Reshaping a nanobody against a TfoX N-terminal domain

A leucine at the end of a helix, flanked by an aspartate and a histidine, was the landmark of this binding site. It offered a hydrophobic foothold on a largely helical surface rich in polar and charged side chains. The target was a TfoX N-terminal domain-containing protein from Micromonosporaceae, possibly just one domain of it, and the binder was a nanobody. All structures and changes in binding described here were computed predictions, not laboratory observations.

Target sequence: MPSRKVSTPQWEQLLAAVQDLHPEVTSGAMFGMPCAKAGGKAFMGSFDGGAVFKLDEPTRGQALSLAGSELFDPSGGRPMREWIVVGVHHQDRWITFAQAALDKVRPA

Starting nanobody: QVQLVESGGGLVQAGGSLRLSCAASGSISIILLMGWYRQAPGKQRDFLAVILIGGITFYADSVKGRFTISRDNAKNTAYLQMNSLKVEDTAVYYCAAILRRRPSHAYWGQGTQVTVSS

Here is the predicted structure of the unmutated complex.
């Protein structure tokens, strides 16, 4: 079965742009999912051909409003309420969600 | 094709204010993000402030309450109002932008020097 937790060229482009803007951001993994971290905390990742972002309101609602967006539910059980999967056809929105997600986890 | 030009830097005494501008020109599409960064000699580039296309702003803790980012979409320009400047604010200040046409590519300005004297 193909993994839903694989890196994609579009994810790698997003990660590179975020790291260019914010050199302290590192790459890593969260339960096998490629992710980006700041201060040891994951804030976005590569999932299901799209990207997932840890968001607060109002940005969480904005992400969920995009067609095909979903709560992140990697186990098929209980969704993670703060994490929103945004498909690749909305990749022009990814950088704004990435910035909002980074701000949520950035150390003081 | 796309150029960012910072202006408004210079020498200022501690406690003073400066207003930086960053004008984007060339083949400009919708600007998703404009931000301000700085780099002091021998240090890593620091994030200061960003303003997103919807007007949402984020600030580094070190400048909250002293610096204000704004943008004029008609002029494709971002501003950084810097108040209560301190000697440790001395750095080269850089503007960055992400455009909708290339949403994973950051454009950078050449930088403008800000020097805060005691």
């Amino acid at each position: 079965m193909p993994s839903r937790k694989v890196s994609t060229p579009q994810w790698e482009q997003l990660l590179a742009a975020v790291q260019d803007l914010h050199p302290e951001v590192t790459s890593g993994a969260m339960f096998g999912m490629p992710c980006a971290k700041a201060g040891g905390k994951a804030f976005m990742g590569s999932f299901d051909g799209g990207a997932v972002f840890k968001l607060d309101e109002p940005t969480r609602g904005q992400a969920l409003s995009l067609a095909g967006s979903e709560l992140f539910d990697p186990s098929g059980g209980r969704p993670m309420r703060e994490w929103i999967v945004v498909g690749v056809h909305h990749q022009d929105r990814w950088i704004t969600f990435a910035q909002a997600a980074l701000d949520k986890v950035r150390p003081a | 094709q796309v150029q960012l030009v910072e202006s408004g830097g210079g020498l200022v005494q501690a406690g003073g204010s400066l207003r930086l501008s960053c004008a984007a020109s060339g083949s400009i599409s919708i600007i998703l993000l404009m931000g301000w960064y700085r780099q002091a000699p021998g240090k890593q580039r620091d994030f200061l402030a960003v303003i997103l296309i919807g007007g949402i702003t984020f600030y580094a803790d070190s400048v909250k309450g002293r610096f204000t980012i704004s943008r004029d979409n008609a002029k494709n320009t971002a501003y950084l109002q810097m108040n209560s400047l301190k000697v440790e604010d001395t750095a080269v200040y850089y503007c960055a932008a992400i455009l909708r046409r290339r949403p994973s590519h950051a454009y950078w300005g050449q930088g403008t020097q800000v020097t805060v004297s005691s």

Residues were numbered sequentially along each chain, without an antibody numbering scheme. In the starting model, the landmark leucine, target L21, met the nanobody's Y37, I98, A106 and W108, while target D20 formed a salt bridge with nanobody R45. CDR1 and CDR2 lay along another helix, around target I95, T96 and Q99. Every swap was made in the nanobody, and each mutant was compared with the parent sequence, meaning the best design up to that point.

The swap L33V, in CDR1, was expected to hurt binding severely. Leucine had rested against target Q99, whereas the valine mutant could not be placed on the target with confidence. Valine is shorter and branches next to the backbone, so it may have lacked the reach or shape needed here. L33 stayed.

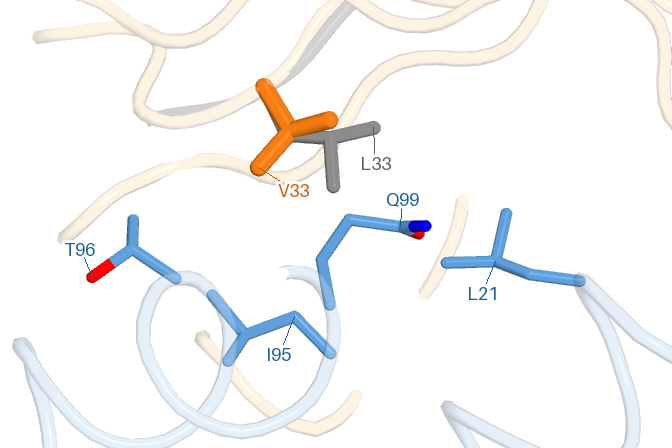
L33V near target L21, I95, T96 and Q99, with the mutant laid onto the earlier pose, the old side chain in gray, the new one in orange and target residues in blue. Dashes in these pictures mark polar contacts in a single prediction; the text goes by what most predictions agree on, which may be fewer bonds.

F58M, in CDR2, was also expected to hurt a great deal. Phenylalanine lay across target Q99, A100 and D103, and methionine reached the same residues, so the contacts alone did not explain the loss. A broad, rigid ring may have covered this stretch of helix better than a narrow, flexible chain could. The parent sequence kept F58.

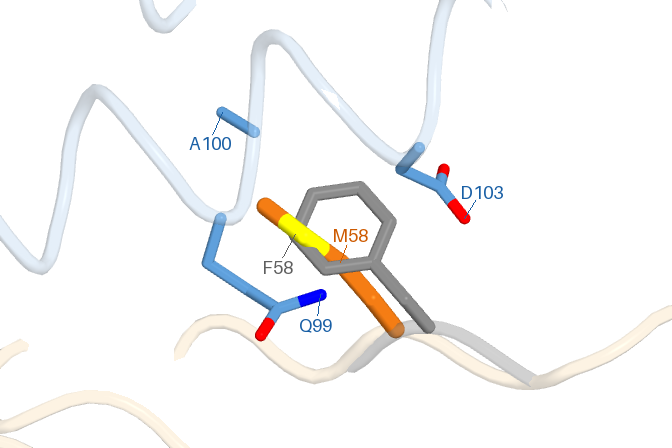
F58M beside target Q99, A100 and D103.

For I98F, in CDR3, the prediction was essentially unchanged. Isoleucine touched target L21 and I95, and phenylalanine kept both while extending to target A17. Meanwhile, nanobody A106 lost its contact with target L21. The hydrophobic patch apparently had room for a ring but offered no net reward for it, and the swap was set aside.

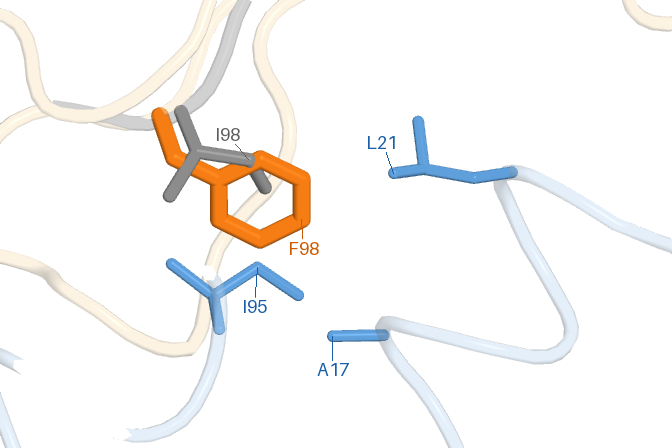
I98F among target A17, L21 and I95.

The double mutant L33Q+R100F was expected to hurt badly. In the parent sequence, L33 met target Q99 and the CDR3 residue R100 lay against target D92; with both replaced, no reliable binding arrangement emerged. One swap made a hydrophobic side chain polar, and the other removed a positive charge beside an acid. The earlier valine result made position 33 a suspect, but the effects could not be separated. Neither swap was kept.

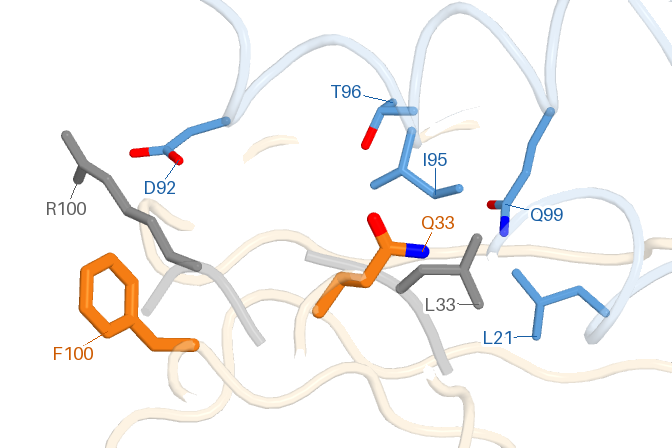
L33Q+R100F with target L21, D92, I95, T96 and Q99.

H105L, in CDR3, was expected to hurt substantially. The histidine had only grazed target A17, yet the leucine mutant had no dependable modelled position on the target. So faint a contact did not account for the result, and histidine was retained.

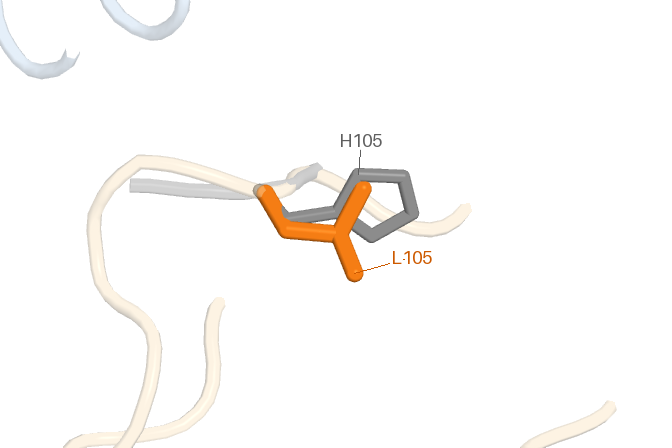
H105L laid onto the earlier pose, with no target residue close enough to be drawn.

I56L, in CDR2, was expected to help. Isoleucine had merely brushed target T59 and Q62, while leucine settled against target P58. The two side chains have the same size and similar hydrophobicity, but leucine branches one carbon farther from the backbone, which may have let it meet this edge of the site more snugly. This mutant became the parent sequence.

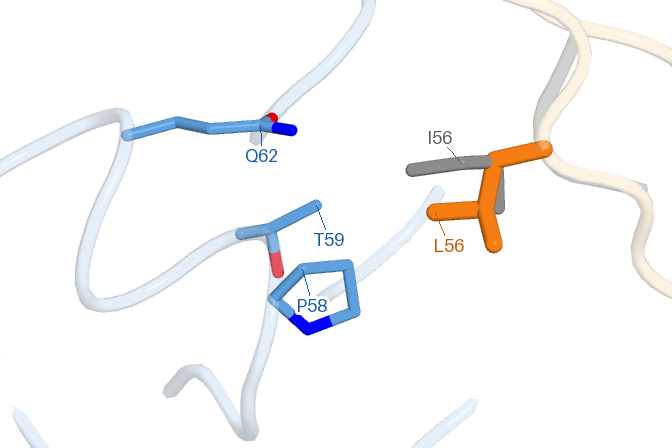
I56L near target P58, T59 and Q62.

The pair L52D+H105R was expected to help as well. In CDR2, L52 had leaned on target T96 and Q99. The aspartate instead lay against target R93 and T96, forming a salt bridge with the arginine and a hydrogen bond with the threonine. At position 105, histidine had no persistent partner in this parent, and arginine came only lightly against target D20.

The whole nanobody also shifted. Its L32 moved from target I95 to D92, its F47 gained target Q99, and its L56 gained target Q62. Its Q44 left target P23, and its R45 lost a hydrogen bond to the backbone of target D20. An acid matched to a basic residue and a hydroxyl group was an attractive explanation for the gain, but neither swap was tested alone. Both were carried into the new parent sequence.

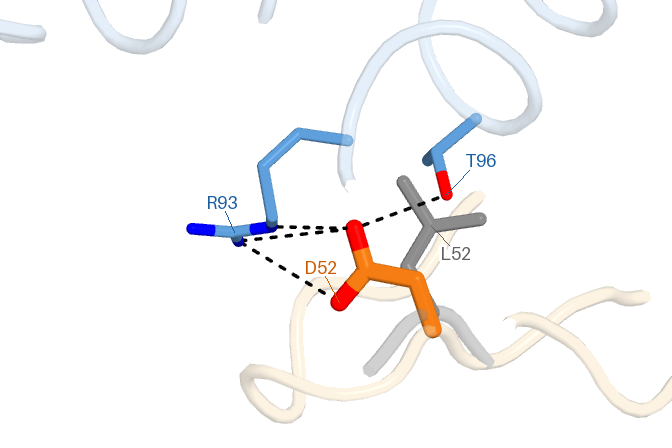
L52D with target R93 and T96, with the old binder laid onto the new pose.

I53H+I98V was expected to make little difference. In CDR2, I53 had skimmed target D92 and R93, and histidine found no lasting contact. At position 98, the isoleucine's contact with target L21 gave way to a valine contact with target I95. Nanobody D52 also lost its close packing with target R93, and L56 lost target F97. Together with the phenylalanine result, this suggested that position 98 accepted hydrophobic side chains of several sizes. The parent sequence was unchanged.

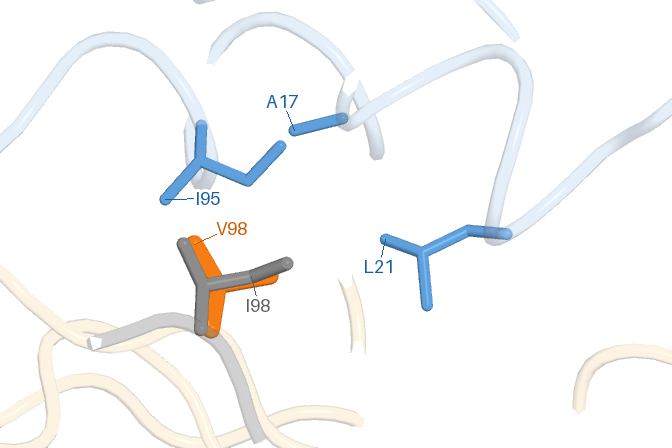
I98V among target A17, L21 and I95.

The predicted effect of I53W+R105M was likewise negligible. Despite its size, tryptophan did not turn the isoleucine's glancing contacts with target D92 and R93 into a steady interaction. Methionine brushed target D20 much as arginine had. Elsewhere, nanobody D52 packed less closely with target R93 and T96, and S104 lost a backbone hydrogen bond to target A17. The result suggested that a positive charge at position 105 was not essential, but neither swap was adopted.

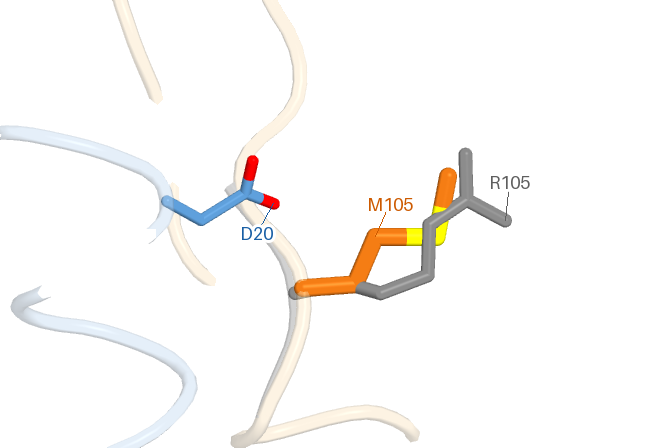
R105M beside target D20.

L56P+A106R was expected to hurt heavily. By this stage L56 nestled against target Q62, T96 and F97, while A106 in CDR3 sat against target D20 and L21 and hydrogen-bonded to D20 through its backbone. The mutant could not be confidently positioned. Proline restricts the backbone and has less reach than leucine, and arginine might have crowded a space suited to alanine, even with an acid nearby. Either or both could have been responsible, and both were discarded.

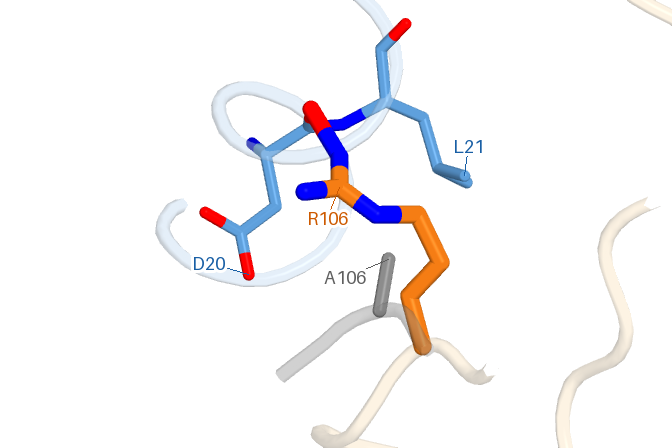
A106R next to target D20 and L21.

P103I, in CDR3, was expected to hurt, though less drastically. Isoleucine touched target Q13 just as proline had, but nanobody Y37 lost target H22, and A106 lost its packing against target D20. The bulkier, branched side chain may have disturbed the seating of the loop and its neighbors. Proline remained.

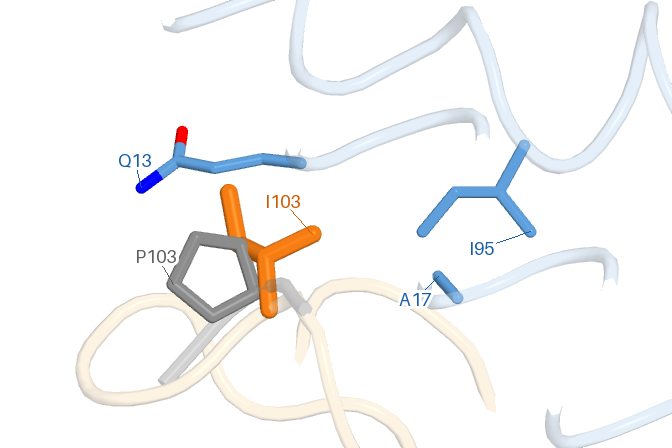
P103I with target Q13, A17 and I95.

At the same position, P103S was expected neither to help nor to hurt appreciably. Serine replaced proline's nonpolar contact with target Q13 with a hydrogen bond to that residue. The rigid ring therefore seemed dispensable, and compactness may have been what set both proline and serine apart from isoleucine. With no clear gain, the swap was not taken forward.

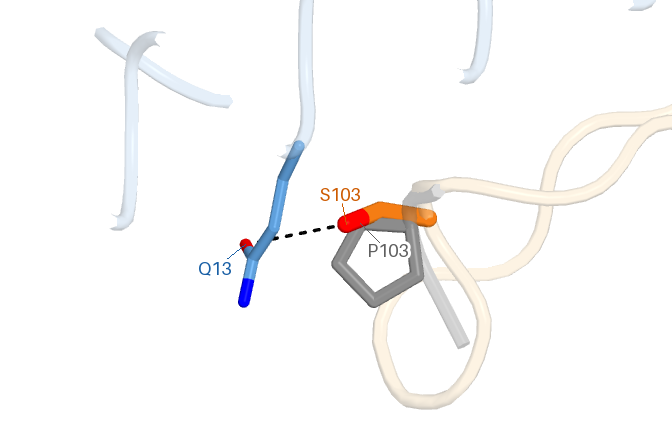
P103S beside target Q13.

A large penalty was predicted for A96E, at the base of CDR3. Alanine had been only just within reach of target L21, and glutamate pressed against it. Nanobody Y37 gained a hydrogen bond to target H22 and I98 gained target I95, but S104 lost its backbone hydrogen bond to target A17 and A106 lost its packing with target D20. Placing a carboxylate against a leucine probably cost favorable contact with water, and the added bulk may have displaced the loop. Alanine was kept.

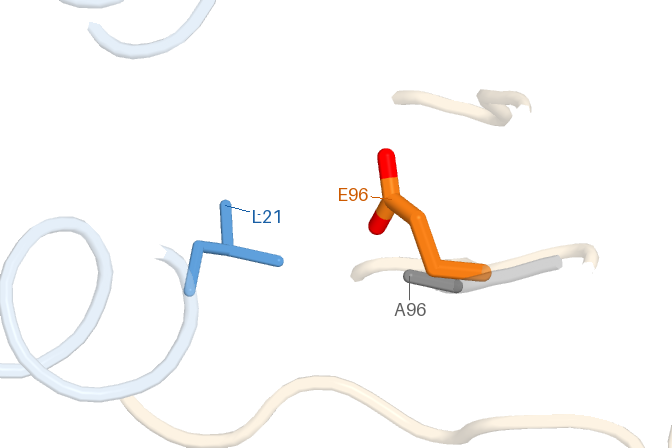
A96E against target L21.

L32R, in CDR1, was expected to help. Leucine had lain against target D92 without any means of complementing its charge. Arginine maintained the contact, extended it to target Q91 and formed a salt bridge with D92. Nanobody I53 also gained target D92 and I98 gained target I95, while D52 lost its packing with target T96 and S104 left target Q13. The new charge pairing was the likeliest source of the benefit, and this mutant became the parent sequence.

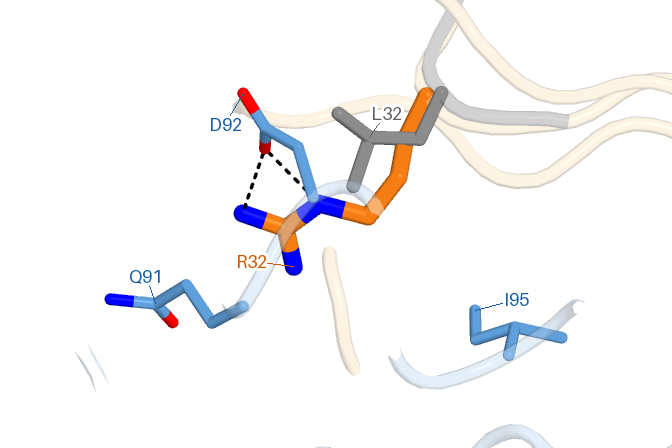
L32R with target Q91, D92 and I95.

D52Y+P103S was expected to hurt sharply. D52 had supplied the salt bridge to target R93 and the hydrogen bond to target T96, and P103 had touched target Q13. The mutant yielded no trustworthy model of the complex. Because P103S alone had been neutral in the previous parent sequence, suspicion fell mainly on tyrosine, which removed the negative charge and introduced a large ring. Neither swap was retained.

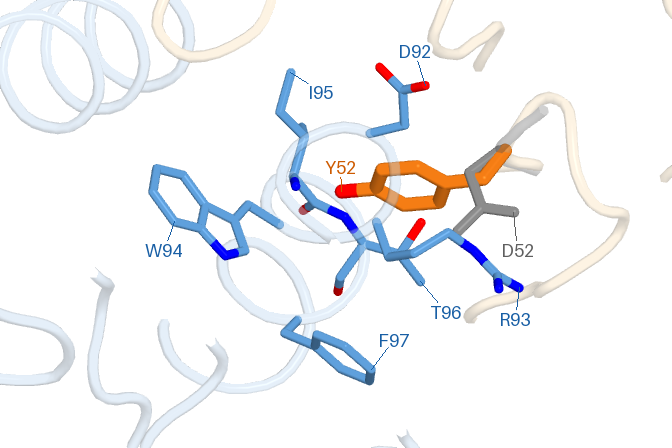
D52Y laid onto the earlier pose, near target D92, R93, W94, I95, T96 and F97.

R100L left predicted binding about where it was. Arginine had formed a salt bridge with target D92, which leucine only grazed, and nanobody L56 traded target Q62 for R93. With R32 already paired to the same aspartate, the bridge from position 100 may have added little. The parent sequence kept R100.

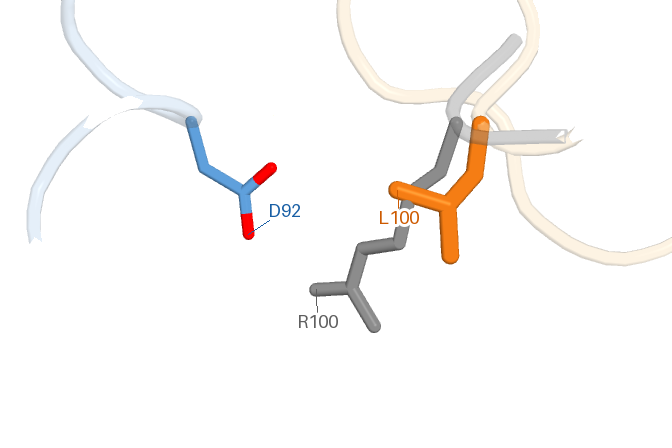
R100L beside target D92.

The best design overall thus carried L32R+L52D+I56L+H105R. It was predicted to bind far better than the starting nanobody, and its interface was modelled with confidence.

Final nanobody: QVQLVESGGGLVQAGGSLRLSCAASGSISIIRLMGWYRQAPGKQRDFLAVIDIGGLTFYADSVKGRFTISRDNAKNTAYLQMNSLKVEDTAVYYCAAILRRRPSRAYWGQGTQVTVSS

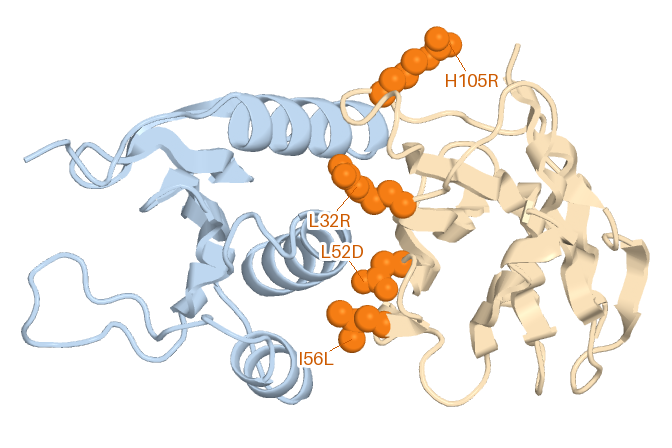
The whole final complex, with the target in pale blue, the nanobody in pale orange and the side chains that differ from the start as orange spheres.

For this target, the predictions favored complementary charges at the adjacent residues D92 and R93: arginine at nanobody position 32 for the former and, on the evidence of double mutants, aspartate at position 52 for the latter and for target T96. Around these, they favored leucine at position 33 by target I95, leucine at 56 by target Q62, T96 and F97, and the phenylalanine ring at 58 over target Q99, A100 and D103. Target L21 was best left in largely nonpolar company, with nanobody Y37 and W108, a hydrophobic residue at 98 and alanines at 96 and 106. Position 103 suited a compact side chain, while 53 and 100 appeared more forgiving in the later parent sequences.

The predictions argued against shortening L33, replacing the F58 ring with methionine, putting isoleucine at 103 or pushing a charge against target L21. Tyrosine at 52, proline at 56 and arginine at 106 were also suspect, although each was tested only in a pair. Position 105 called for caution, since leucine was poorly tolerated in the starting design even though methionine was accommodated in a later double mutant.